Interviewer: The target is a DUF1292 domain-containing protein from Proteinivorax: MTYNLKDLKEKHRKNKDTISLTLHNNKEVKCDVLSIFTVKNKEYIAVLPKKSETVLLYRYNERNYSPVLTNIEDSREYALVSHRFMKLNQ

The starting nanobody, numbered sequentially along its chain, is: QVQLQESGGGLVQPGGSLRLSCAASGSISSINVMGWYRQTPGNQRELVATIDSDGDIVYADSLKGRFTISRENAENTVYLQMNSLKPEDTAIYYCKYWQDSGPRSIKLYWGQGTQVTVSS

Backbone model:
Amino acid sequence: MTYNLKDLKEKHRKNKDTISLTLHNNKEVKCDVLSIFTVKNKEYIAVLPKKSETVLLYRYNERNYSPVLTNIEDSREYALVSHRFMKLNQ
Amino acid sequence: QVQLQESGGGLVQPGGSLRLSCAASGSISSINVMGWYRQTPGNQRELVATIDSDGDIVYADSLKGRFTISRENAENTVYLQMNSLKPEDTAIYYCKYWQDSGPRSIKLYWGQGTQVTVSS
């Protein structure tokens, strides 16, 4: 790739996309993508499961051109990312 | 948990003004964002304006100068003053509310929407 992958992903993302998550109980849940954003040089994604009011935050990575979402296990990291999401949300 | 009460929509002539309000009640957090989005048939909801609990405001660029958002923190109420209304402002306007309610508990609520119609 001869260009910045972050810039490319931002160009290809719309205000509203959907993604399917596989939860710890193997249940698949469709979610609206609210935002993909950066905090301290790490990417994060905010999603809203269909028919839910609770926003979920994950670390966002790309492996083999596919998105990879992982849990934010550290509570202090989660709080920082939550605060940044609230400030960036439109 | 949180209930939103919208009001202030209606029919207005081009060049007229309307003031929308949205009051949030229930389990309110001190860290929150309130605002307005609008939607026309066949289109996605688009940002109009938001204001957070610190008073930081965001406007959609195309609406800057005609619309003013404000909030009354003691009553958790947000207002949208819409001036110089045009037929293209005709839409359903949705109150958007979200709050940080504690560890891993960001909640997002939408109002039921209020119709604004600007008729020439």
């Amino acid at each position: 790739m001869t260009y910045n992958l972050k810039d490319l992903k931002e160009k290809h993302r719309k205000n509203k996309d959907t993604i399917s998550l596989t939860l710890h109980n193997n249940k698949e849940v469709k979610c609206d993508v609210l935002s993909i954003f950066t905090v301290k040089n790490k990417e994060y994604i905010a999603v809203l499961p269909k028919k839910s009011e609770t926003v979920l935050l994950y670390r966002y990575n790309e492996r083999n051109y596919s998105p990879v979402l992982t849990n934010i296990e550290d509570s202090r990291e989660y709080a920082l990312v939550s605060h940044r999401f609230m400030k960036l949300n439109q | 948990q949180v209930q939103l009460q919208e009001s202030g929509g209606g029919l207005v002539q081009p060049g007229g003004s309307l003031r929308l309000s949205c009051a949030a009640s229930g389990s309110i957090s001190s860290i929150n964002v309130m605002g307005w989005y609008r939607q026309t048939p066949g289109n996605q909801r688009e940002l109009v304006a938001t204001i957070d609990s610190d008073g930081d405001i965001v406007y959609a660029d195309s609406l800057k100068g005609r619309f003013t958002i404000s909030r009354e923190n003691a009553e958790n109420t947000v207002y949208l003053q819409m001036n110089s209304l045009k037929p293209e402002d005709t839409a359903i306007y949705y109150c958007k509310y979200w709050q940080d309610s504690g560890p891993r508990s960001i909640k997002l609520y939408w109002g039921q929407g209020t119709q604004v119609t600007v008729s020439s």

Designer: All structures and binding changes here are computed predictions, not laboratory measurements.

Interviewer: What is the expected effect on binding of Trp98Tyr with Leu108Tyr, both in the nanobody's CDR3?

Designer: The pair is expected to diminish binding. In the starting design, our baseline, Trp98 rests against the target's Phe85 and Asn89, while Leu108 makes a backbone hydrogen bond with its Glu53. The mutant has no reliable bound structure, so I can't tell which substitution does the harm. Neither is kept.

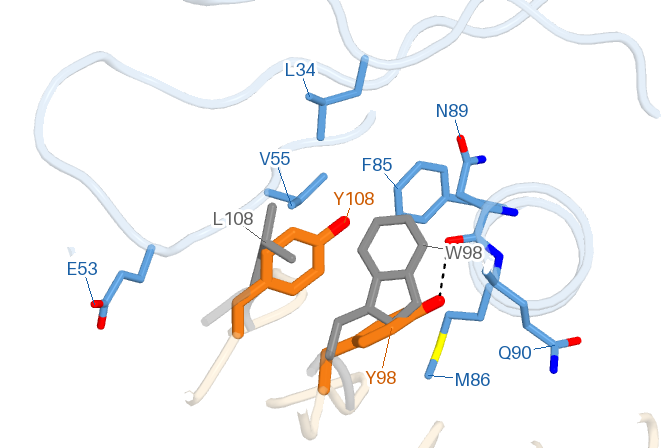
Trp98Tyr and Leu108Tyr, with old side chains gray, new ones orange, and target residues including Glu53, Phe85 and Asn89 blue. Dashes in these pictures mark polar contacts in a single prediction; a bond that most other predictions lack is treated as absent in the text.

Interviewer: Does Ser101Pro, also in CDR3, give stronger binding than the baseline?

Designer: No, predicted binding weakens, so serine stays. Ser101 has no stable contact with the target, yet the mutant cannot be placed with confidence. Proline restricts the backbone and may disfavor the loop's binding shape.

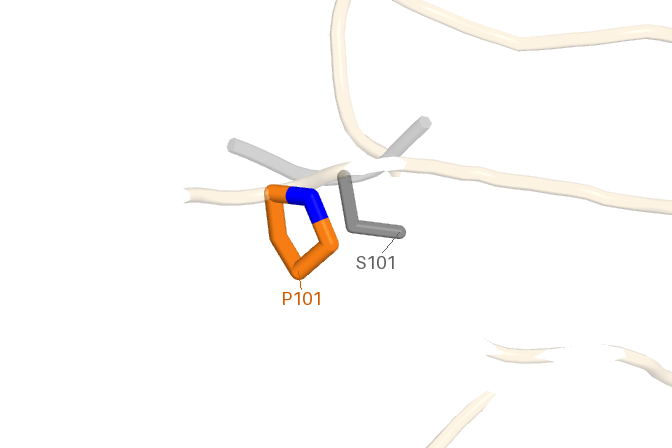
Ser101Pro, with no target residue near enough to draw.

Interviewer: If Asp100Lys were the only difference from the baseline, would binding remain the same?

Designer: No, it is predicted to increase. This CDR3 aspartate only grazes the target's Ser82 and Met86, whereas lysine hydrogen-bonds to Ser82, perhaps because it reaches farther toward that helix. The binder's Leu108 also gains contact with target Val55. This mutant becomes the baseline.

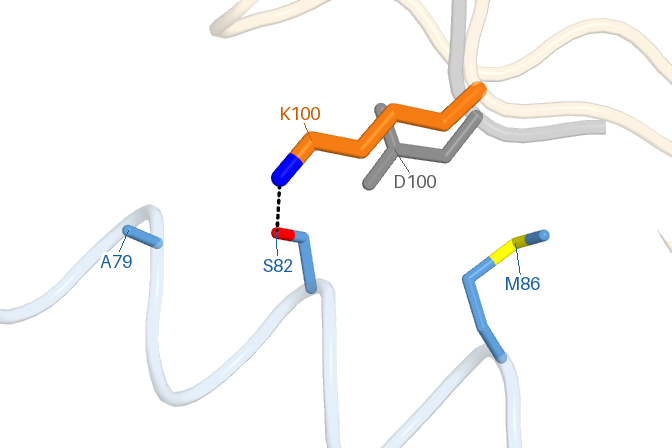
Asp100Lys beside target Ala79, Ser82 and Met86.

Interviewer: Does Arg104Tyr, farther along CDR3, do anything to binding at all?

Designer: Yes, it greatly weakens modelled binding. Arginine lies against the target's Tyr78 and hydrogen-bonds to the backbone of its loop residues Ile72 and Glu73. Tyrosine loses those bonds, instead touching target Ser75 and Tyr78, with a backbone hydrogen bond to the latter. Binder Gln1 and Leu108 also lose contacts with target Glu53 and Val55, respectively. These losses may contribute, but the cause is uncertain. Arginine stays.

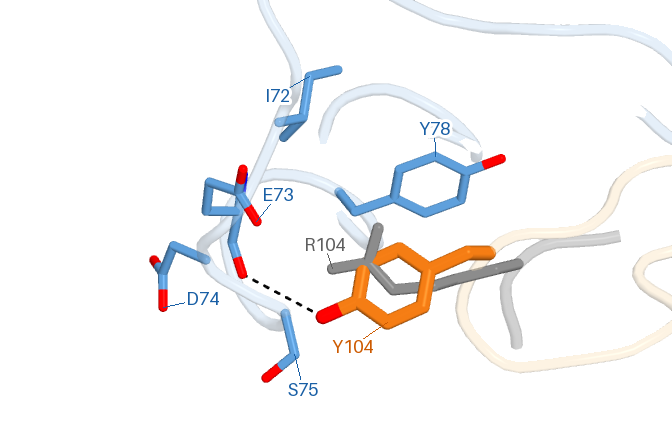
Arg104Tyr with target Ile72, Glu73, Ser75 and Tyr78.

Interviewer: Does the CDR3 pair Ile106Ala and Tyr109Phe weaken binding?

Designer: Yes, the predicted loss is large, and both are dropped. Ile106 pairs its backbone with the target's Val55 and nestles among Val55, Ser82, Phe85 and Met86, while Tyr109 leans on target Glu53. No trustworthy complex emerges for the mutant. Alanine probably leaves that mostly hydrophobic patch underfilled, though removing the tyrosine hydroxyl could matter too.

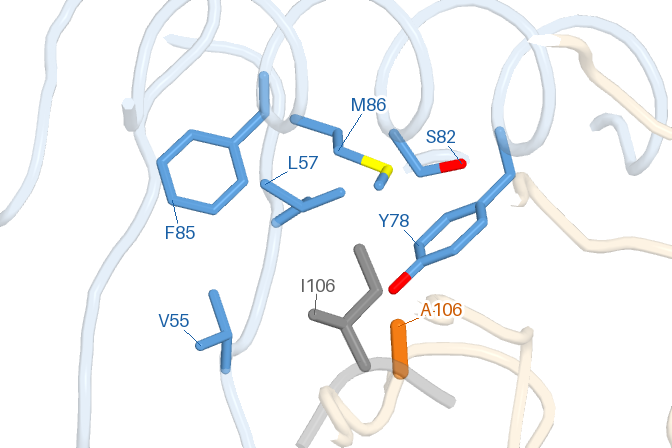
Ile106Ala among target Val55, Ser82, Phe85 and Met86.

Interviewer: What effect should we expect from Ile106Leu?

Designer: It is expected to diminish binding. Leucine keeps the backbone pairing and the contacts with target Val55, Phe85 and Met86, but no longer meets Ser82. Other contacts rearrange: some form, but binder Lys107 loses its hydrogen bond to target Thr54, and Leu108 leaves target Val55. Since the two side chains are isomers, I infer that shape matters here. The baseline keeps isoleucine.

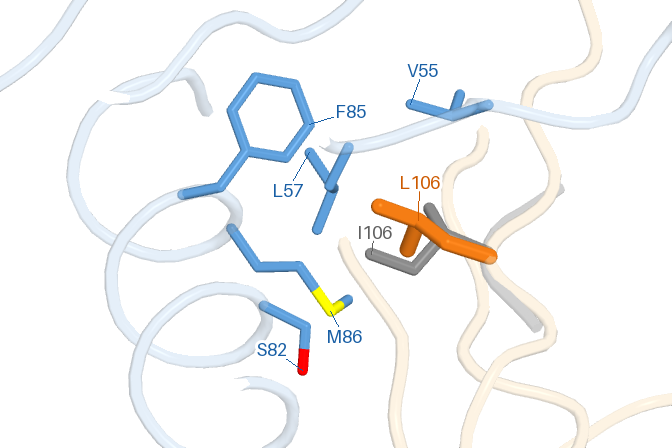
Ile106Leu with target Val55, Leu57, Ser82, Phe85 and Met86.

Interviewer: Do Asp56Thr in CDR2 and Gly102Ser in CDR3 together bring stronger binding than the baseline?

Designer: Yes, stronger binding is predicted, and both carry forward. Asp56's salt bridge to target Lys87 disappears, and neither threonine nor either residue at 102 holds a steady contact. Elsewhere, the backbone of binder Arg104 gains a hydrogen bond to target Tyr78, while Gln1 loses one to target Glu53. Serine might steady the loop, but the contacts don't clearly explain the gain, and neither substitution can take sole credit.

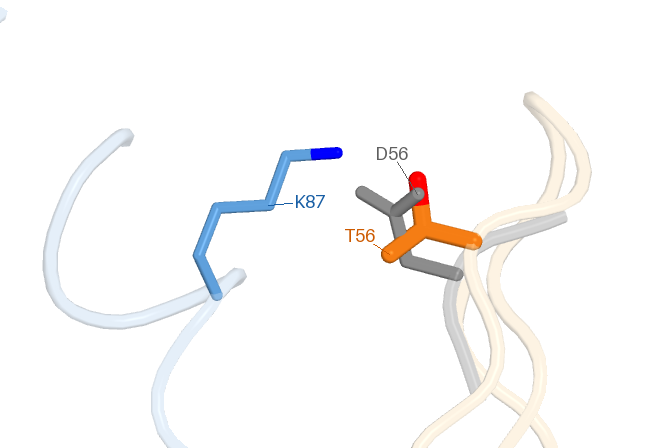
Asp56Thr near target Lys87.

Interviewer: If only Arg104Val and Ile106Trp separated a mutant from this baseline, would binding stay the same?

Designer: No, it is predicted to fall sharply, so neither is adopted. In the baseline, Arg104 engages target Ile72 and Tyr78, and Ile106 fills the space between target Val55 and the helix carrying Phe85. The mutant's placement is too uncertain to read contacts from. Tryptophan may crowd that space and valine may lack reach, but their effects aren't separated here.

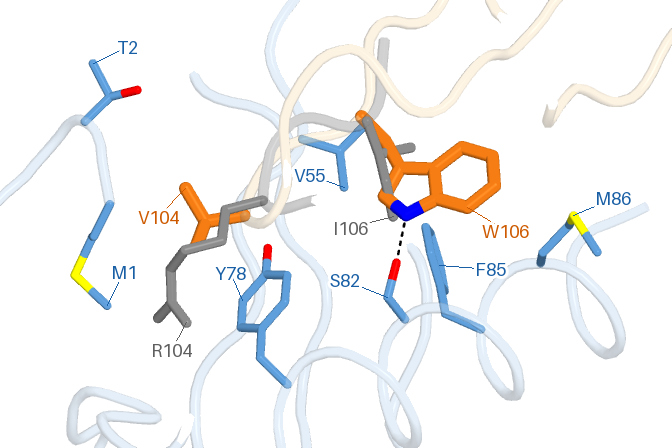
Arg104Val and Ile106Trp with target residues including Val55, Tyr78, Phe85 and Met86.

Interviewer: Does Trp98Met have any effect on binding?

Designer: Yes, it strengthens predicted binding and joins the baseline. By this stage Trp98 sits against target Met86, whereas methionine contacts both Phe85 and Met86. Binder Arg104 also recovers its hydrogen bond to the backbone of target Glu73. A flexible hydrophobic chain may follow this helix surface better than a rigid ring.

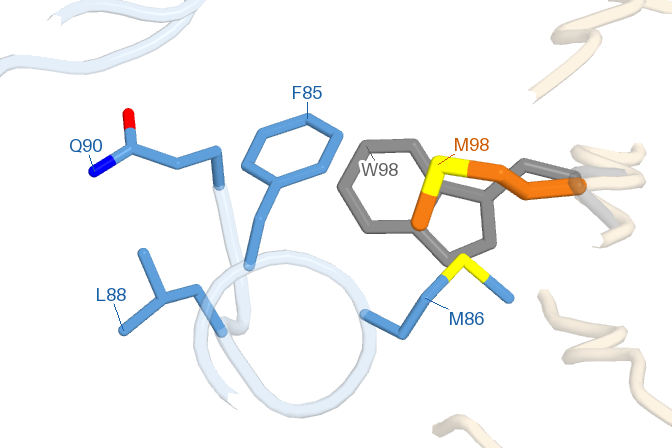
Trp98Met beside target Phe85, Met86, Leu88 and Gln90.

Interviewer: Does Asn32Tyr, in CDR1, weaken binding?

Designer: No, computed binding looks unaffected. Asparagine and tyrosine both just brush target Met86, so the ring seems to add little. The binder's framework Tyr37 loses its hydrogen bond to the backbone of target Gln90, with no evident net cost. The baseline stands.

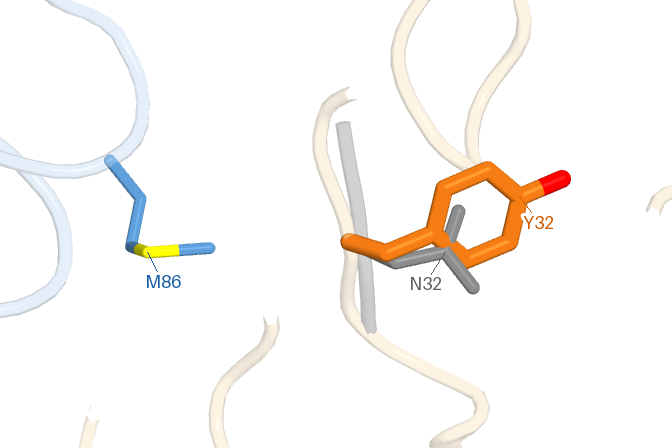
Asn32Tyr near target Met86.

Interviewer: What is the expected effect of Asp54Glu in CDR2 combined with Leu108Tyr?

Designer: Binding is expected to diminish, so both are set aside. Either acid at 54 forms a salt bridge with target Lys87. Tyr108 retains leucine's backbone bond to target Glu53 and its contact with Val55, and also reaches the target's Leu34 and Leu48. Those contacts don't account for the decline. Both mutants containing Leu108Tyr fare worse, which makes it suspect, but neither isolates it.

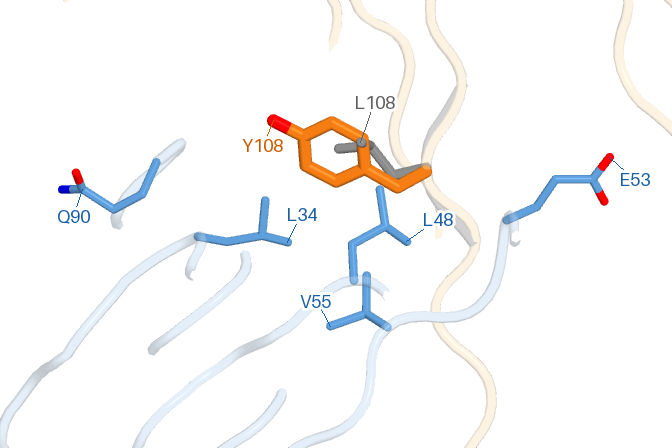
Leu108Tyr among target Leu34, Leu48, Glu53 and Val55.

Interviewer: Does Thr56Lys make binding stronger than the baseline's?

Designer: No, predicted binding roughly matches it, and threonine stays. Thr56 only skims target Lys87, and the new lysine finds no lasting partner. Tolerating a positive charge near another lysine suggests that this CDR2 side chain contributes little directly.

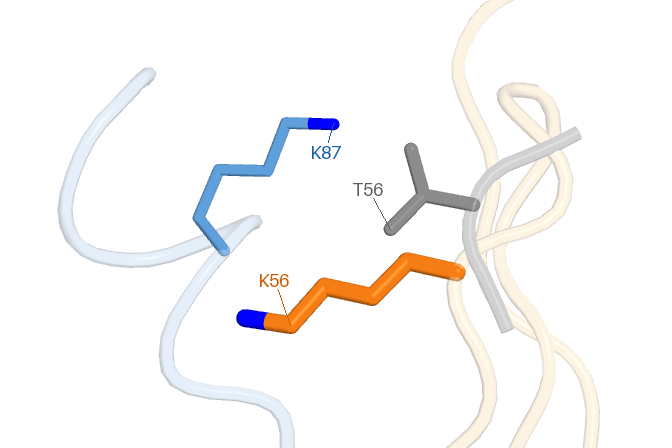
Thr56Lys near target Lys87.

Interviewer: With Ile28Leu in CDR1 as the only difference, would binding remain the same?

Designer: Yes, it is expected to stay about the same, so the substitution isn't kept. Neither residue engages the target steadily. Contacts shift elsewhere: binder Lys100, for example, trades its hydrogen bond to target Ser82 for contact with Met86, and binder Pro103 meets target Ala79, without a clear net effect.

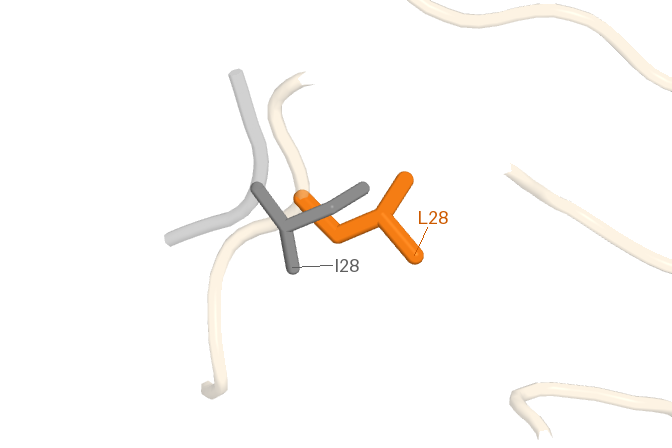
Ile28Leu, with no target residue within drawing range.

Interviewer: Does Ile57Lys, in CDR2, do anything to binding?

Designer: Not really, it is neutral in the prediction. Neither isoleucine nor lysine maintains contact with the target, which probably explains why adding a charge matters so little. Isoleucine remains.

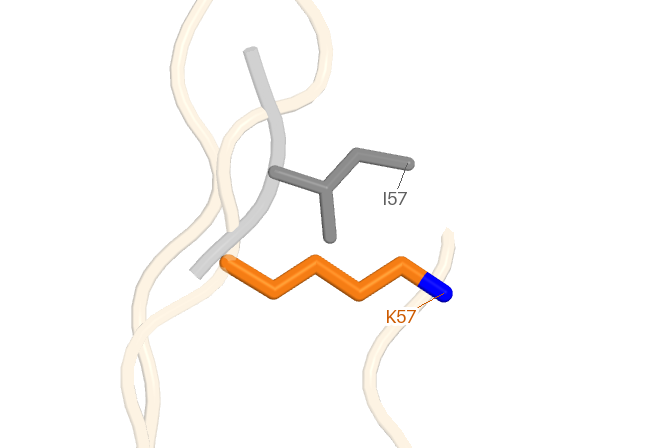
Ile57Lys, with no target residue close enough to show.

Interviewer: Do Val33Thr in CDR1 and Arg104Trp in CDR3 weaken binding?

Designer: No, modelled binding looks unaffected, and the baseline is retained. Both residues at 33 merely graze target Met86. Tryptophan gives up arginine's bonds to target Ile72 and Glu73, keeps the packing and backbone bond with Tyr78, and adds Ser75. Tyrosine makes the same contacts in an earlier baseline yet fares far worse, so losing arginine's bonds cannot be the whole explanation there. Tryptophan's broader ring may compensate, or Val33Thr or the changed baseline may help.

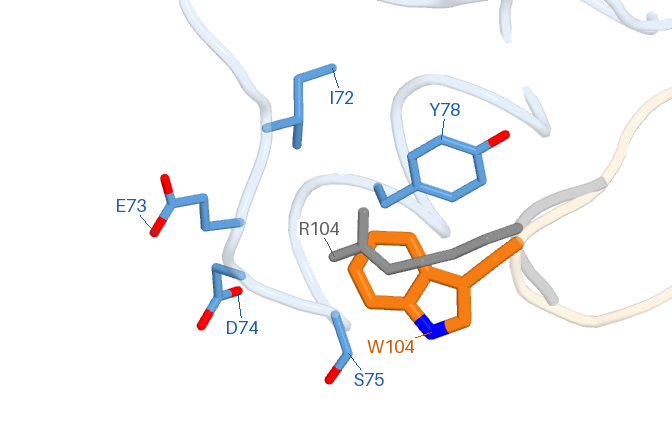
Arg104Trp beside target Ile72, Glu73, Ser75 and Tyr78.

Interviewer: What should we expect from Arg104Val alone?

Designer: Binding is expected to diminish, so arginine stays. Valine still touches target Tyr78, but the hydrogen bonds to Ile72, Glu73 and Tyr78 all go, as does one between binder Thr50 and target Asn89. New bonds from binder Lys100 and Pro103 to the target helix apparently don't compensate. Valine may be too short to replace what arginine provides.

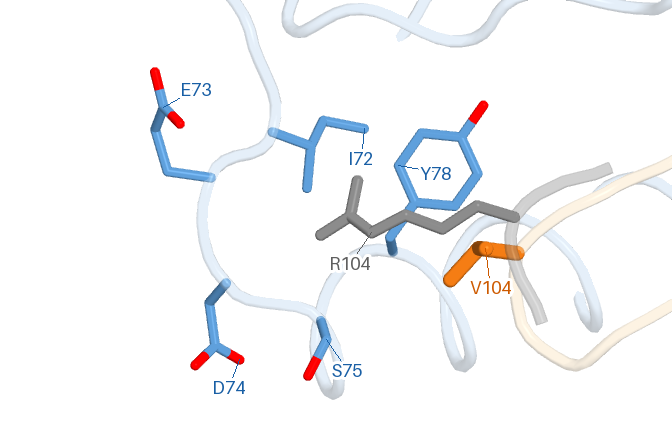
Arg104Val with target Ile72, Glu73, Ser75 and Tyr78.

Interviewer: Does Val58Asn, in CDR2, bring stronger binding than the baseline?

Designer: No, predicted binding is about equal, and valine is kept. Asparagine preserves valine's contact with target Asn89 and adds a hydrogen bond to it, while binder Gln44 gains one to target Asp17. Such bonds may merely replace bonds to water.

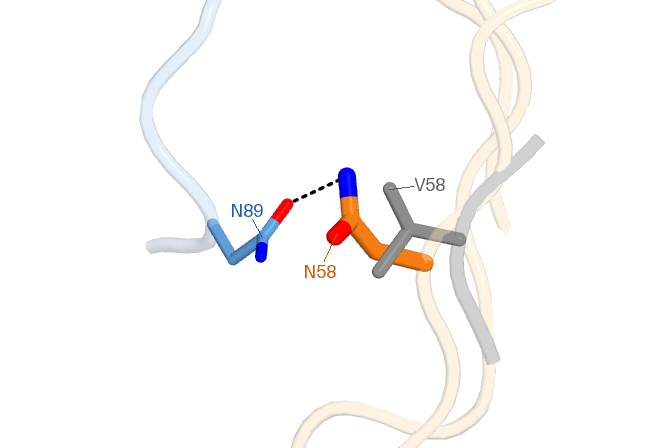
Val58Asn beside target Asn89.

Interviewer: Which design comes out best overall?

Designer: The one carrying Asp56Thr, Trp98Met, Asp100Lys and Gly102Ser. Its predicted binding is far better than the starting design's, and its interface is confidently modelled. The sequence is: QVQLQESGGGLVQPGGSLRLSCAASGSISSINVMGWYRQTPGNQRELVATIDSDGTIVYADSLKGRFTISRENAENTVYLQMNSLKPEDTAIYYCKYMQKSSPRSIKLYWGQGTQVTVSS

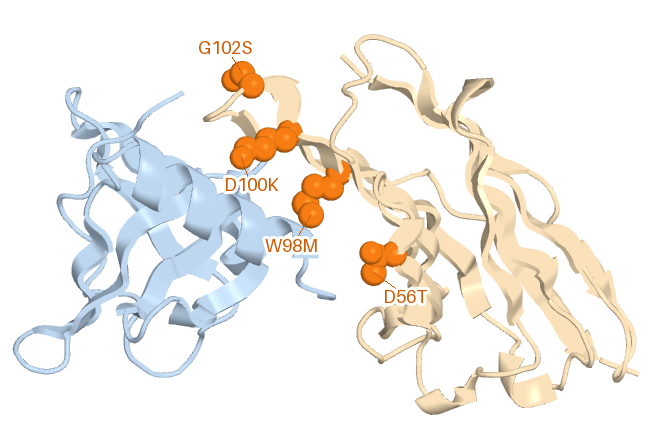
The final complex, with the target pale blue, the binder pale orange, and side chains that differ from the start as orange spheres.

Interviewer: What does this target want from a binder?

Designer: The predictions favor an interface carried mainly by CDR3. Binder positions 106 and 108 pair backbones with target Val55 and Glu53, while Lys107 and Tyr109 rest on that same target loop. Isoleucine suits 106, where even leucine falls short. Against the target helix, flexible methionine is favored at 98, meeting Phe85 and Met86, and a long hydrogen-bond donor, lysine, at 100, reaching Ser82. Arginine at 104 spans target Tyr78 and the backbone of Ile72 and Glu73, though tryptophan is tolerated alongside Val33Thr.

Outside CDR3, the best model keeps acidic Asp52 and Asp54 on target Lys87, Thr50 and Val58 on target Asn89, and Tyr37 on target Gln90. A third acid at 56 appears dispensable, since Asp56Thr is favored together with Gly102Ser. The substitutions tried at 28, 32, 57 and 58 change little.

The predictions argue against proline at 101, tyrosine or valine at 104, and reshaping 106, and less certainly against tyrosine at 108. They favor fitting the existing CDR3 site closely, since extra contacts alone don't reliably improve computed binding.